# Designing a nanobody against a NIPSNAP family protein

The target is a NIPSNAP family protein from Actinomycetota.

Target sequence: MLLCGKILSTDRREMTAQLRRYEVEAGEIDRLVEWFPTIAAVRDQYGFTIEAAYADTENSEFVWIVSYPGDIEAFEAAVADYNDSPERAAAFDGFNSPVTKMHLSYVAKAL

Starting nanobody, numbered sequentially: QVQLQESGGGLVQAGGSLRLSCAASGGTSRIYTTAWFRQAPGKAREFAAGIFTDVGRIDYEDSVKGRFTISRDNAKNTMYLQMNSLKPEDTAVYYCAALLRYSSGLPVEEKDYSYWGKGTQVTVSS

Backbone model:
């Protein structure tokens, strides 16, 4: 829908995307990969989209991108709700994460 | 502005146990990376145990592994440190610390943390 008297340069919805790169304990990457769908399902349930997720087994790293509609404030509010959720708590129950270092940044699509 | 308040310190004989609490207030983000640091007399303040909530990881300094257990009750916004089999070398002021977000590494250094409690004294006699 075009508003009368306005020219819209784009109709893309604003999205906030976060790149998450994890360094993982040697020998533990397969365990992280096996568990990841569990937490990805909780992210989806809370309105996040998993844009990509890749295991770099040779270097023992896991890289994924997660997005949410709106700006950084909206993203971080959604993270707070997700972090407090019983579903997230259940997904992490008994899972001792092998992540030893993480590199997080907000990113934009290049394509 | 997060405010942190430790409690539960005291004097205990070697081999004994203590449970420390760290209550958070201030109406800020519910996302905390939280940790206990300790400072022995004449020493730098050093990491003892941490909950890295974003990635679901709990870490301990080597000298406390198997004896200390860190946990968190999100409903009460309170972190705990259960300290068992205490030794005289565990004598220190214990500080809780918090960080709302982080950009790299697991925050195991004092400079990584933005919010600090006042500390609670733990004294372990032989």
């Amino acid at each position: 829908m075009l508003l009368c008297g306005k020219i819209l340069s784009t109709d893309r919805r604003e999205m906030t995307a976060q790149l998450r790169r994890y360094e993982v304990e040697a020998g533990e990457i397969d365990r992280l990969v096996e568990w990841f769908p569990t937490i990805a399902a909780v992210r989806d349930q809370y309105g996040f989209t998993i844009e990509a997720a890749y295991a770099d087994t040779e270097n023992s790293e896991f890289v994924w991108i997660v997005s949410y509609p709106g700006d950084i404030e909206a993203f971080e509010a959604a993270v707070a709700d997700y972090n407090d959720s019983p579903e997230r708590a259940a997904a992490f129950d008994g899972f001792n994460s092998p992540v030893t270092k993480m590199h997080l940044s907000y990113v934009a699509k290049a394509l | 502005q997060v405010q942190l308040q430790e409690s539960g310190g005291g004097l205990v004989q070697a081999g004994g146990s203590l449970r420390l609490s760290c209550a958070a207030s201030g109406g800020t983000s519910r996302i905390y990376t939280t940790a206990w640091f300790r400072q022995a007399p004449g020493k730098a303040r050093e990491f003892a145990a941490g909950i890295f909530t974003d990635v679901g990881r709990i870490d301990y300094e080597d000298s406390v592994k198997g004896r200390f257990t860190i946990s968190r009750d999100n409903a009460k916004n309170t972190m705990y440190l259960q300290m068992n089999s205490l030794k005289p070398e565990d004598t220190a002021v214990y500080y809780c610390a918090a960080l709302l977000r982080y950009s790299s590494g697991l925050p195991v250094e004092e400079k990584d943390y933005s919010y600090w409690g006042k500390g609670t004294q733990v004294t372990v006699s032989s």

All structures and binding outcomes here are computer predictions, not measurements.

## Asp54→Leu, Arg57→Tyr, Tyr102→Asp

What happens when the binder's CDR2 loop gives up two charges and CDR3 gains one?

Prediction: The variant scores below the starting design, which remains the running best. Originally, Asp54 forms a salt bridge with target Arg20, Arg57 forms one with target Glu25, and Tyr102 only grazes the target. The variant has no reliable pose, plausibly because leucine and tyrosine cannot replace those charge pairs.

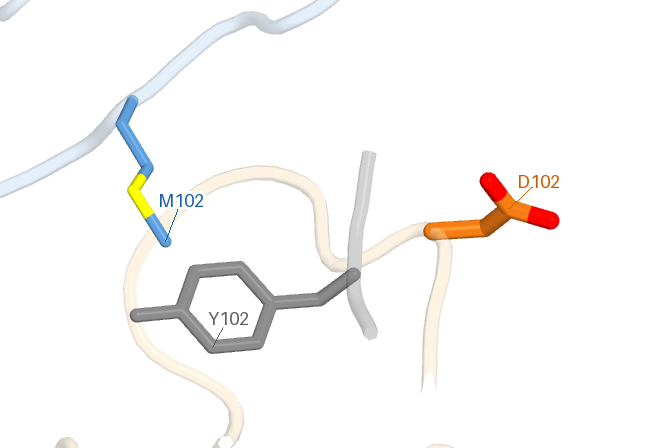
Tyr102→Asp near target Met102, with the variant laid onto the earlier pose (old side chain gray, new orange, target blue). The close-ups each come from a single predicted structure, whose polar contacts are dashed; the text goes by what most predictions agree on, which may be fewer bonds.

## Arg30→Pro, Arg57→His, Ser104→Asp

How does histidine in CDR2 fare alongside proline in CDR1 and aspartate in CDR3?

Prediction: The calculation disfavors this variant. No dependable pose emerges. Arg30 and Ser104 make little or no contact beforehand, so suspicion falls on losing Arg57, which engages target Glu25 and the Ser97 backbone. Histidine is shorter and usually uncharged.

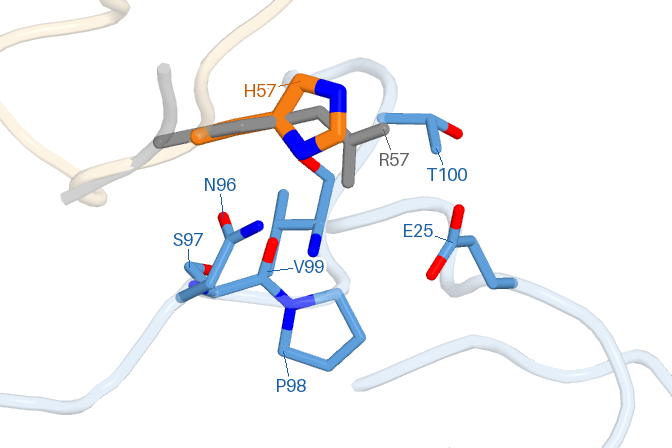
Arg57→His near target Glu25 and Asn96 through Thr100.

## Gly56→Asp, Ser104→Phe, Leu106→Phe

What do an acid in CDR2 and two aromatic rings in CDR3 do?

Prediction: Predicted binding is weaker. In the running best, Gly56 hydrogen-bonds to target Ser97, backbone to backbone, and Leu106 rests against target Thr100. The variant cannot be placed with confidence, leaving the cause unclear.

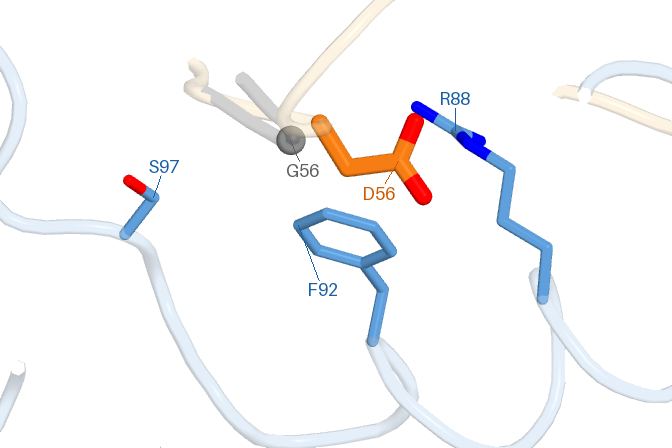
Gly56→Asp near target Arg88, Phe92 and Ser97.

## Thr33→Ile, Leu100→Ala, Ser103→Ala

What follows from isoleucine in CDR1 and two alanines in CDR3?

Prediction: The variant scores far above the starting design and becomes the running best. None of the new side chains holds a steady contact. Elsewhere, Phe52 now packs against target Met102 and framework Asn74 hydrogen-bonds to the target's Asn83 backbone, while Leu106 leaves target Thr100. The changes may act indirectly, by reshaping the loops.

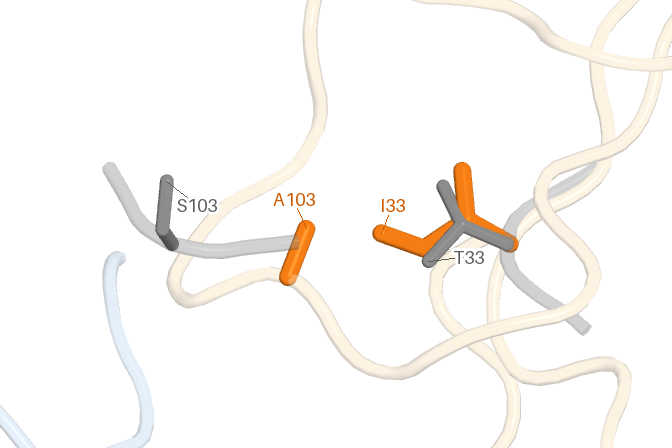
Ser103→Ala and Thr33→Ile, with the old binder laid onto the new pose and no target residue close enough to draw.

## Phe52→Leu, Thr53→Leu, Val108→Thr

How do neighboring leucines in CDR2 fare with threonine in CDR3?

Prediction: These changes are predicted to stabilize the complex and are carried forward. Leu52 inherits the packing against target Met102, Leu53 keeps the backbone hydrogen bond to target Arg88, and position 108 stays out of contact. Binder Tyr102 gains a hydrogen bond to the target's Leu104 backbone. Leucine may fit methionine more snugly than a rigid ring does, though no change is tested alone.

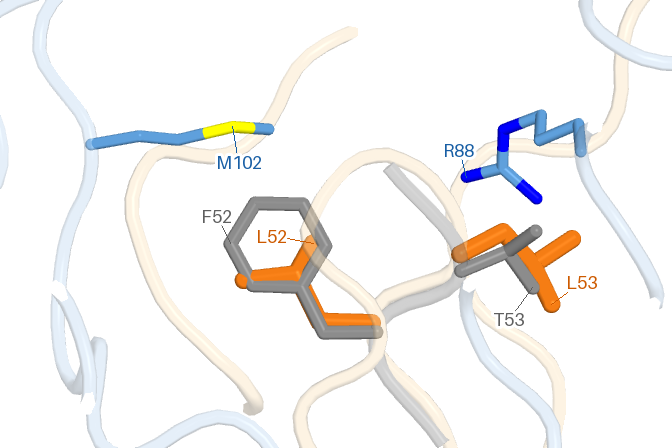
Phe52→Leu and Thr53→Leu with target Arg88 and Met102.

## Arg30→Tyr, Ser104→Trp

What is the effect of large aromatics in CDR1 and CDR3?

Prediction: Predicted binding is much weaker. Arg30, which by now forms a salt bridge with target Glu76, gives way to a tyrosine with no stable contact. Trp104 keeps serine's backbone hydrogen bond to target Met102 and adds packing against target His103, but binder Val55 loses touch with Met102. The bulky ring may shift the binder enough to loosen CDR2.

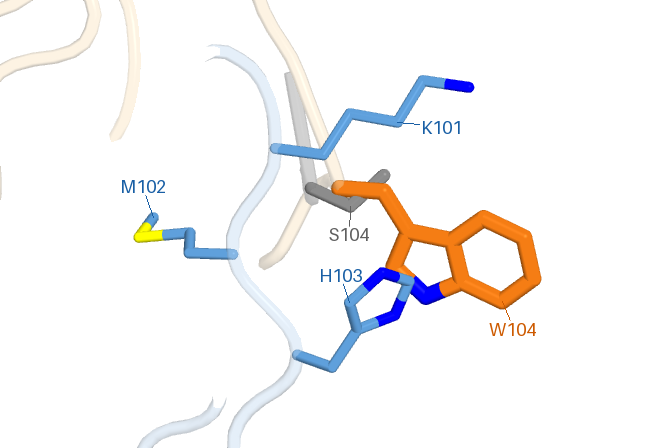
Ser104→Trp with target Lys101, Met102 and His103.

## Arg30→Lys, Asp54→Glu, Gly105→Ala

What comes of one conservative change in each loop?

Prediction: The variant scores about level with the running best and is not kept. Glu54 preserves aspartate's contacts, including the salt bridge to target Arg20, and reaches target Leu104. Ala105 and Ser104 pack against target Lys101. However, the salt bridge to target Glu76 disappears, as do contacts from Leu52, Asn74 and Tyr102. Gains and losses may cancel.

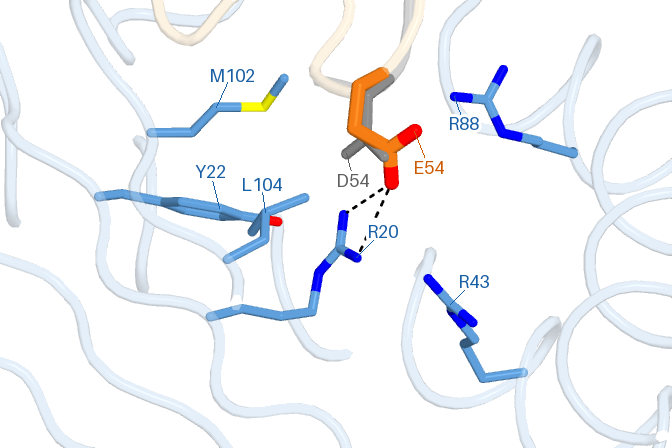
Asp54→Glu with target Arg20, Tyr22, Arg43, Arg88, Met102 and Leu104.

## Gly56→Lys, Arg57→Ser, Ala103→Val

Can CDR2's positive charge move one position while CDR3 gains a valine?

Prediction: The calculation strongly disfavors the variant. It yields no trustworthy pose. Serine cannot replace arginine's salt bridge to target Glu25, and lysine may disturb the backbone pairing of position 56 with target Ser97. Ala103 only brushes target Met102 beforehand.

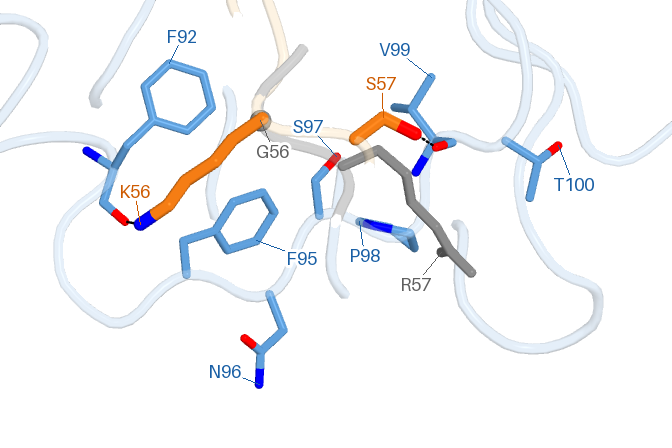
Arg57→Ser and Gly56→Lys near target Phe92 and Phe95 through Thr100.

## Arg30→Phe, Gly56→Ala, Ile58→Val

What happens with a methyl added and another removed in CDR2, plus phenylalanine in CDR1?

Prediction: This variant scores far below the running best. Ala56 touches target Phe92 but loses the backbone bond to target Ser97, and Val58 loses isoleucine's backbone bond to target Asn96. The Glu76 salt bridge and Val55's packing against target Met102 also go. CDR2 appears to slip from its alignment along the target loop.

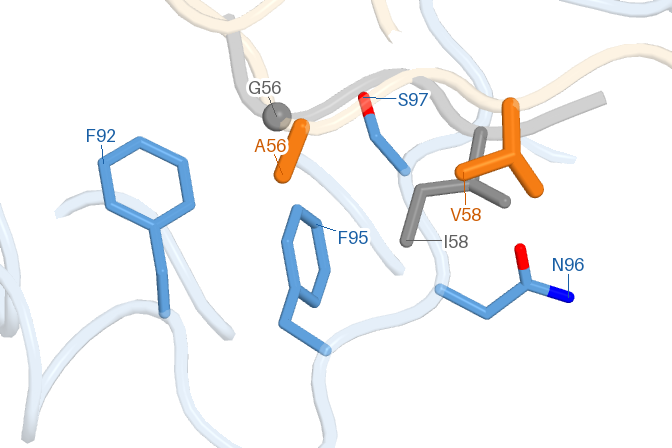
Gly56→Ala and Ile58→Val with target Phe92, Phe95, Asn96 and Ser97.

## Arg30→Lys, Leu52→Phe, Gly56→Ser

How does restoring Phe52 combine with lysine in CDR1 and serine in CDR2?

Prediction: The changes are predicted to destabilize the complex greatly. No convincing pose is found. Lys30 and Phe52 each appear in earlier designs that have one, which points tentatively to Ser56 upsetting the backbone pairing with target Ser97.

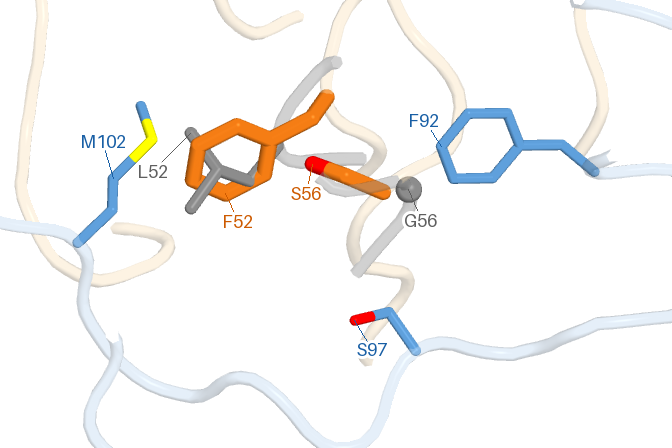
Gly56→Ser and Leu52→Phe near target Phe92, Ser97 and Met102, with the variant laid onto the earlier pose.

## Arg30→Met, Leu52→Tyr, Arg57→Thr

What if two arginines become neutral and CDR2 gains a tyrosine?

Prediction: Predicted binding is far weaker. Tyr52 still packs against target Met102, and Leu53 gains packing against target Arg88. Thr57 hydrogen-bonds to the target's Val99 backbone instead of Ser97, but the salt bridges to target Glu25 and Glu76 are gone. A neutral hydrogen bond seems a poor substitute for Arg57's charge and reach.

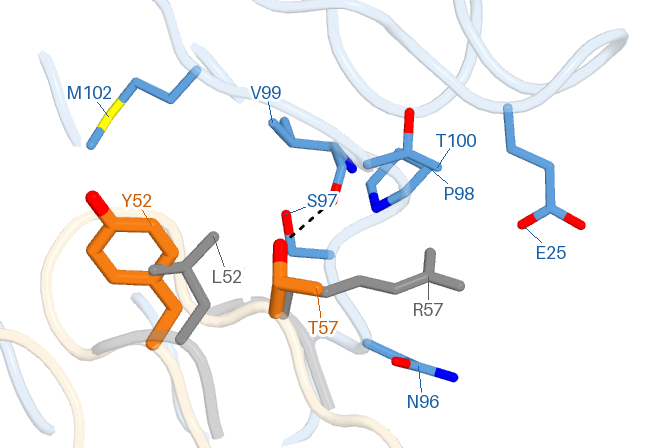
Arg57→Thr and Leu52→Tyr with target Glu25, Asn96 through Thr100, and Met102.

## Gly56→Ser, Arg57→Met, Ser104→Glu

How do serine and methionine in CDR2 fare with glutamate in CDR3?

Prediction: The variant is heavily disfavored by the calculation. Its pose is uncertain. Methionine has much of arginine's length but no charge for target Glu25. The other changes fall on residues whose backbones pair with target Ser97 and Met102, so any of the three could contribute.

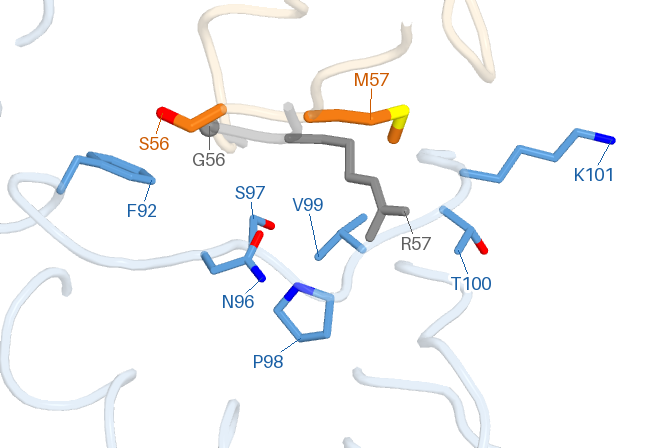
Arg57→Met and Gly56→Ser near target Phe92 and Asn96 through Lys101.

## Leu52→Phe, Val55→Ile, Gly56→Phe

What does more hydrophobic bulk do in CDR2?

Prediction: The variant scores well below the running best. Phe52 still meets target Met102, and Ile55 retains valine's contacts with target Tyr22, Ser97, Val99 and Met102. Phe56, like Ala56, touches target Phe92 but forfeits the backbone bond to Ser97, suggesting that this packing cannot make up for the lost bond.

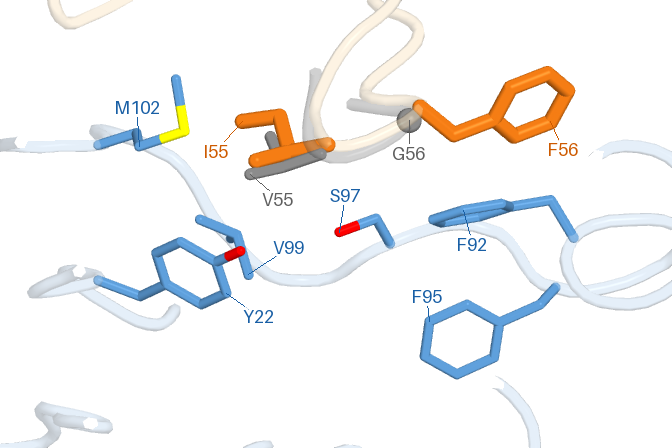
Val55→Ile and Gly56→Phe with target Tyr22, Phe92, Phe95, Ser97, Val99 and Met102.

## Gly56→Asn, Gly105→Tyr

What happens when a glycine in CDR2 and another in CDR3 gain side chains?

Prediction: Predicted binding is stronger, and this variant becomes the running best. Asn56 keeps the backbone bond to target Ser97, packs against target Phe92 and hydrogen-bonds to the target's Phe95 backbone. Asparagine readily adopts backbone shapes typical of glycine, which may explain the fit.

Tyr105 and Ser104 now lie against target Lys101, and Arg57 against Ser97, although binder Tyr102 loses its bond to target Leu104. Either change, or both, could supply the gain.

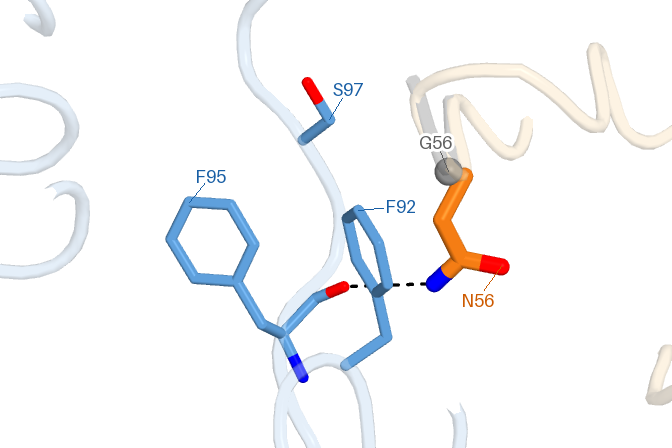
Gly56→Asn with target Phe92, Phe95 and Ser97.

## Leu99→Ile, Tyr102→Lys, Ser114→Asp

How does CDR3 respond to two new charges and an isoleucine?

Prediction: Predicted binding is essentially unchanged, so the running best stands. Binder Tyr102 hydrogen-bonds to the target's Met102 backbone and packs against target Leu104. Lysine trades these for a salt bridge with target Glu76, apparently an even exchange. Val55 gains packing against target Ser97, Ser104 leaves target Lys101, and positions 99 and 114 stay out of contact.

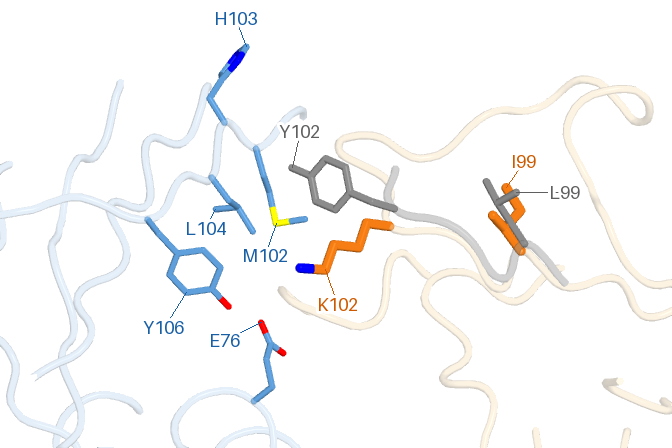
Tyr102→Lys and Leu99→Ile, with target Glu76, Met102, His103, Leu104 and Tyr106.

## Arg30→Ser, Tyr102→Pro, Glu109→Asp

What follows from shrinking one side chain in CDR1 and two in CDR3?

Prediction: The calculation shows no clear preference, and the changes are dropped. None of the new residues makes steady contact. Arg30 now only skims target Val79 and Asn83, so has little to lose. Pro102 gives up tyrosine's contacts with no replacement of its own, suggesting they are dispensable.

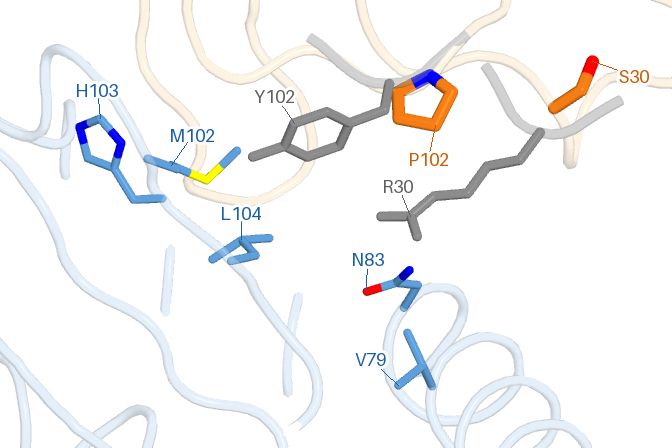
Tyr102→Pro and Arg30→Ser near target Val79, Asn83 and Met102 through Leu104.

## Tyr32→Ser, Ser114→Asp

What is the effect of removing a CDR1 ring and adding a CDR3 acid?

Prediction: The variant scores about the same and is not adopted. Neither position holds a contact before or after, which fits the result. Only Arg57's packing against target Ser97 is lost.

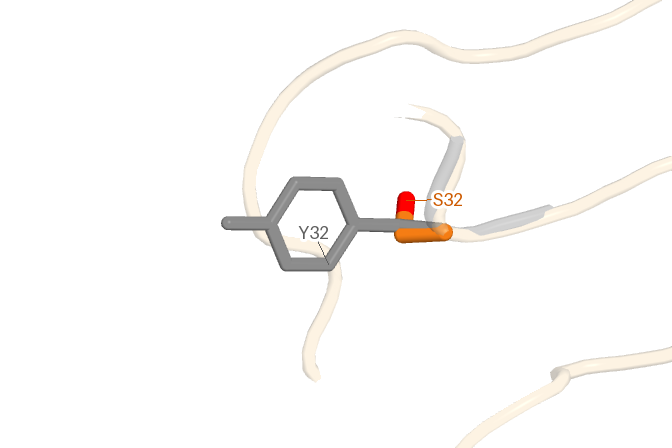
Tyr32→Ser, with no target residue close enough to draw.

## Leu53→Met, Ile58→Val, Ser104→Tyr

How do two hydrophobic swaps in CDR2 combine with tyrosine in CDR3?

Prediction: The changes are predicted to destabilize the complex. Met53 and Val58 keep their backbone bonds to target Arg88 and Asn96, respectively. Tyr104 keeps its own to target Met102, but packs against target Met102 and Leu104 instead of Lys101. The contacts offer no clear cause, though tryptophan here also belongs to a disfavored variant.

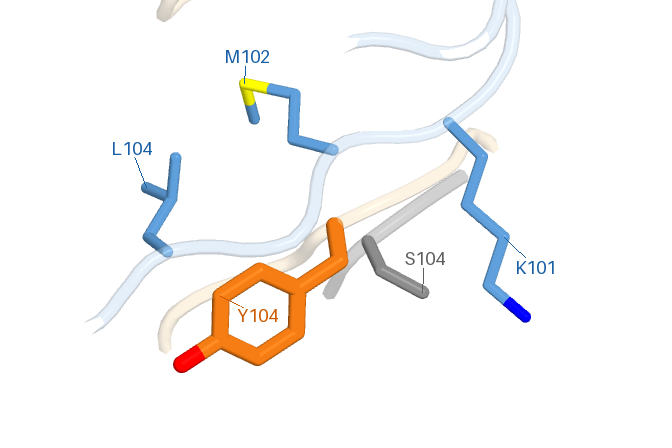
Ser104→Tyr with target Lys101, Met102 and Leu104.

## Arg30→Ala, Leu53→Ile, Tyr102→Lys

What do alanine in CDR1, isoleucine in CDR2 and lysine in CDR3 do together?

Prediction: Predicted binding barely differs, and the running best stays. Ile53 keeps the backbone bond to target Arg88. Ala30 makes no steady contact, and Lys102 gives up tyrosine's contacts while only grazing target Glu76. Both of these positions again look permissive.

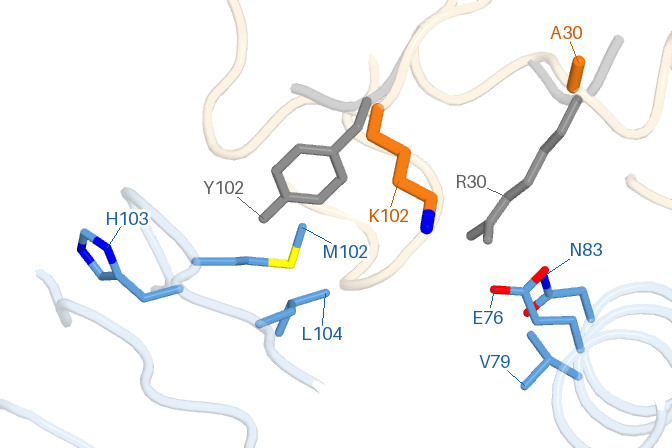
Tyr102→Lys and Arg30→Ala near target Glu76, Val79, Asn83 and Met102 through Leu104.

## The resulting design

The overall best carries Thr33→Ile, Phe52→Leu, Thr53→Leu, Gly56→Asn, Leu100→Ala, Ser103→Ala, Gly105→Tyr and Val108→Thr. It scores far above the starting design, with a confidently predicted interface.

Final sequence: QVQLQESGGGLVQAGGSLRLSCAASGGTSRIYITAWFRQAPGKAREFAAGILLDVNRIDYEDSVKGRFTISRDNAKNTMYLQMNSLKPEDTAVYYCAALARYASYLPTEEKDYSYWGKGTQVTVSS

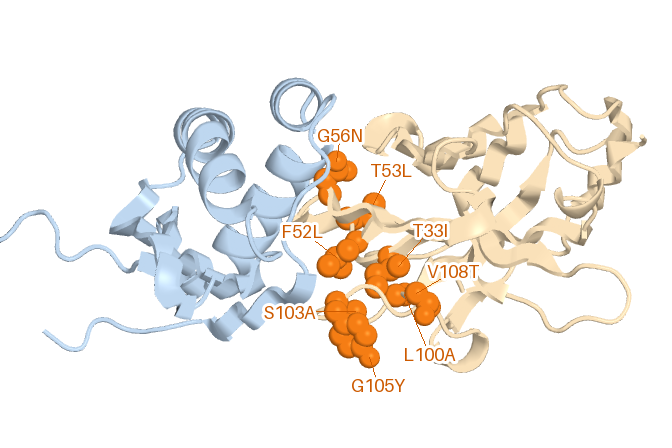
The final complex, with the target pale blue, the binder pale orange and the changed side chains as orange spheres.

## What this target wants from a binder

The predictions favor an interface carried by CDR2. They favor an acid at binder position 54 for target Arg20, arginine at 57 for target Glu25, and aliphatic residues at 52 and 55 around target Met102, with Val55 also meeting Tyr22 and Val99. At 56, asparagine or glycine preserves the backbone pairing with target Ser97, while Leu53 and Ile58 add backbone bonds to target Arg88 and Asn96.

In CDR3, the favored arrangement is a small serine at 104, paired with the target's Met102 backbone, and tyrosine at 105 against target Lys101. The largest predicted gain comes with Ile33, Ala100 and Ala103 together, so residues without steady contacts deserve attention too. Binder positions 30, 32, 102 and 114 tolerate some variety.

The predictions argue against replacing Arg57, removing the charge at 54, placing aromatic or acidic residues at 104, or adding packing at 56 at the expense of its backbone bond. Because every variant combines changes, these preferences remain inferences.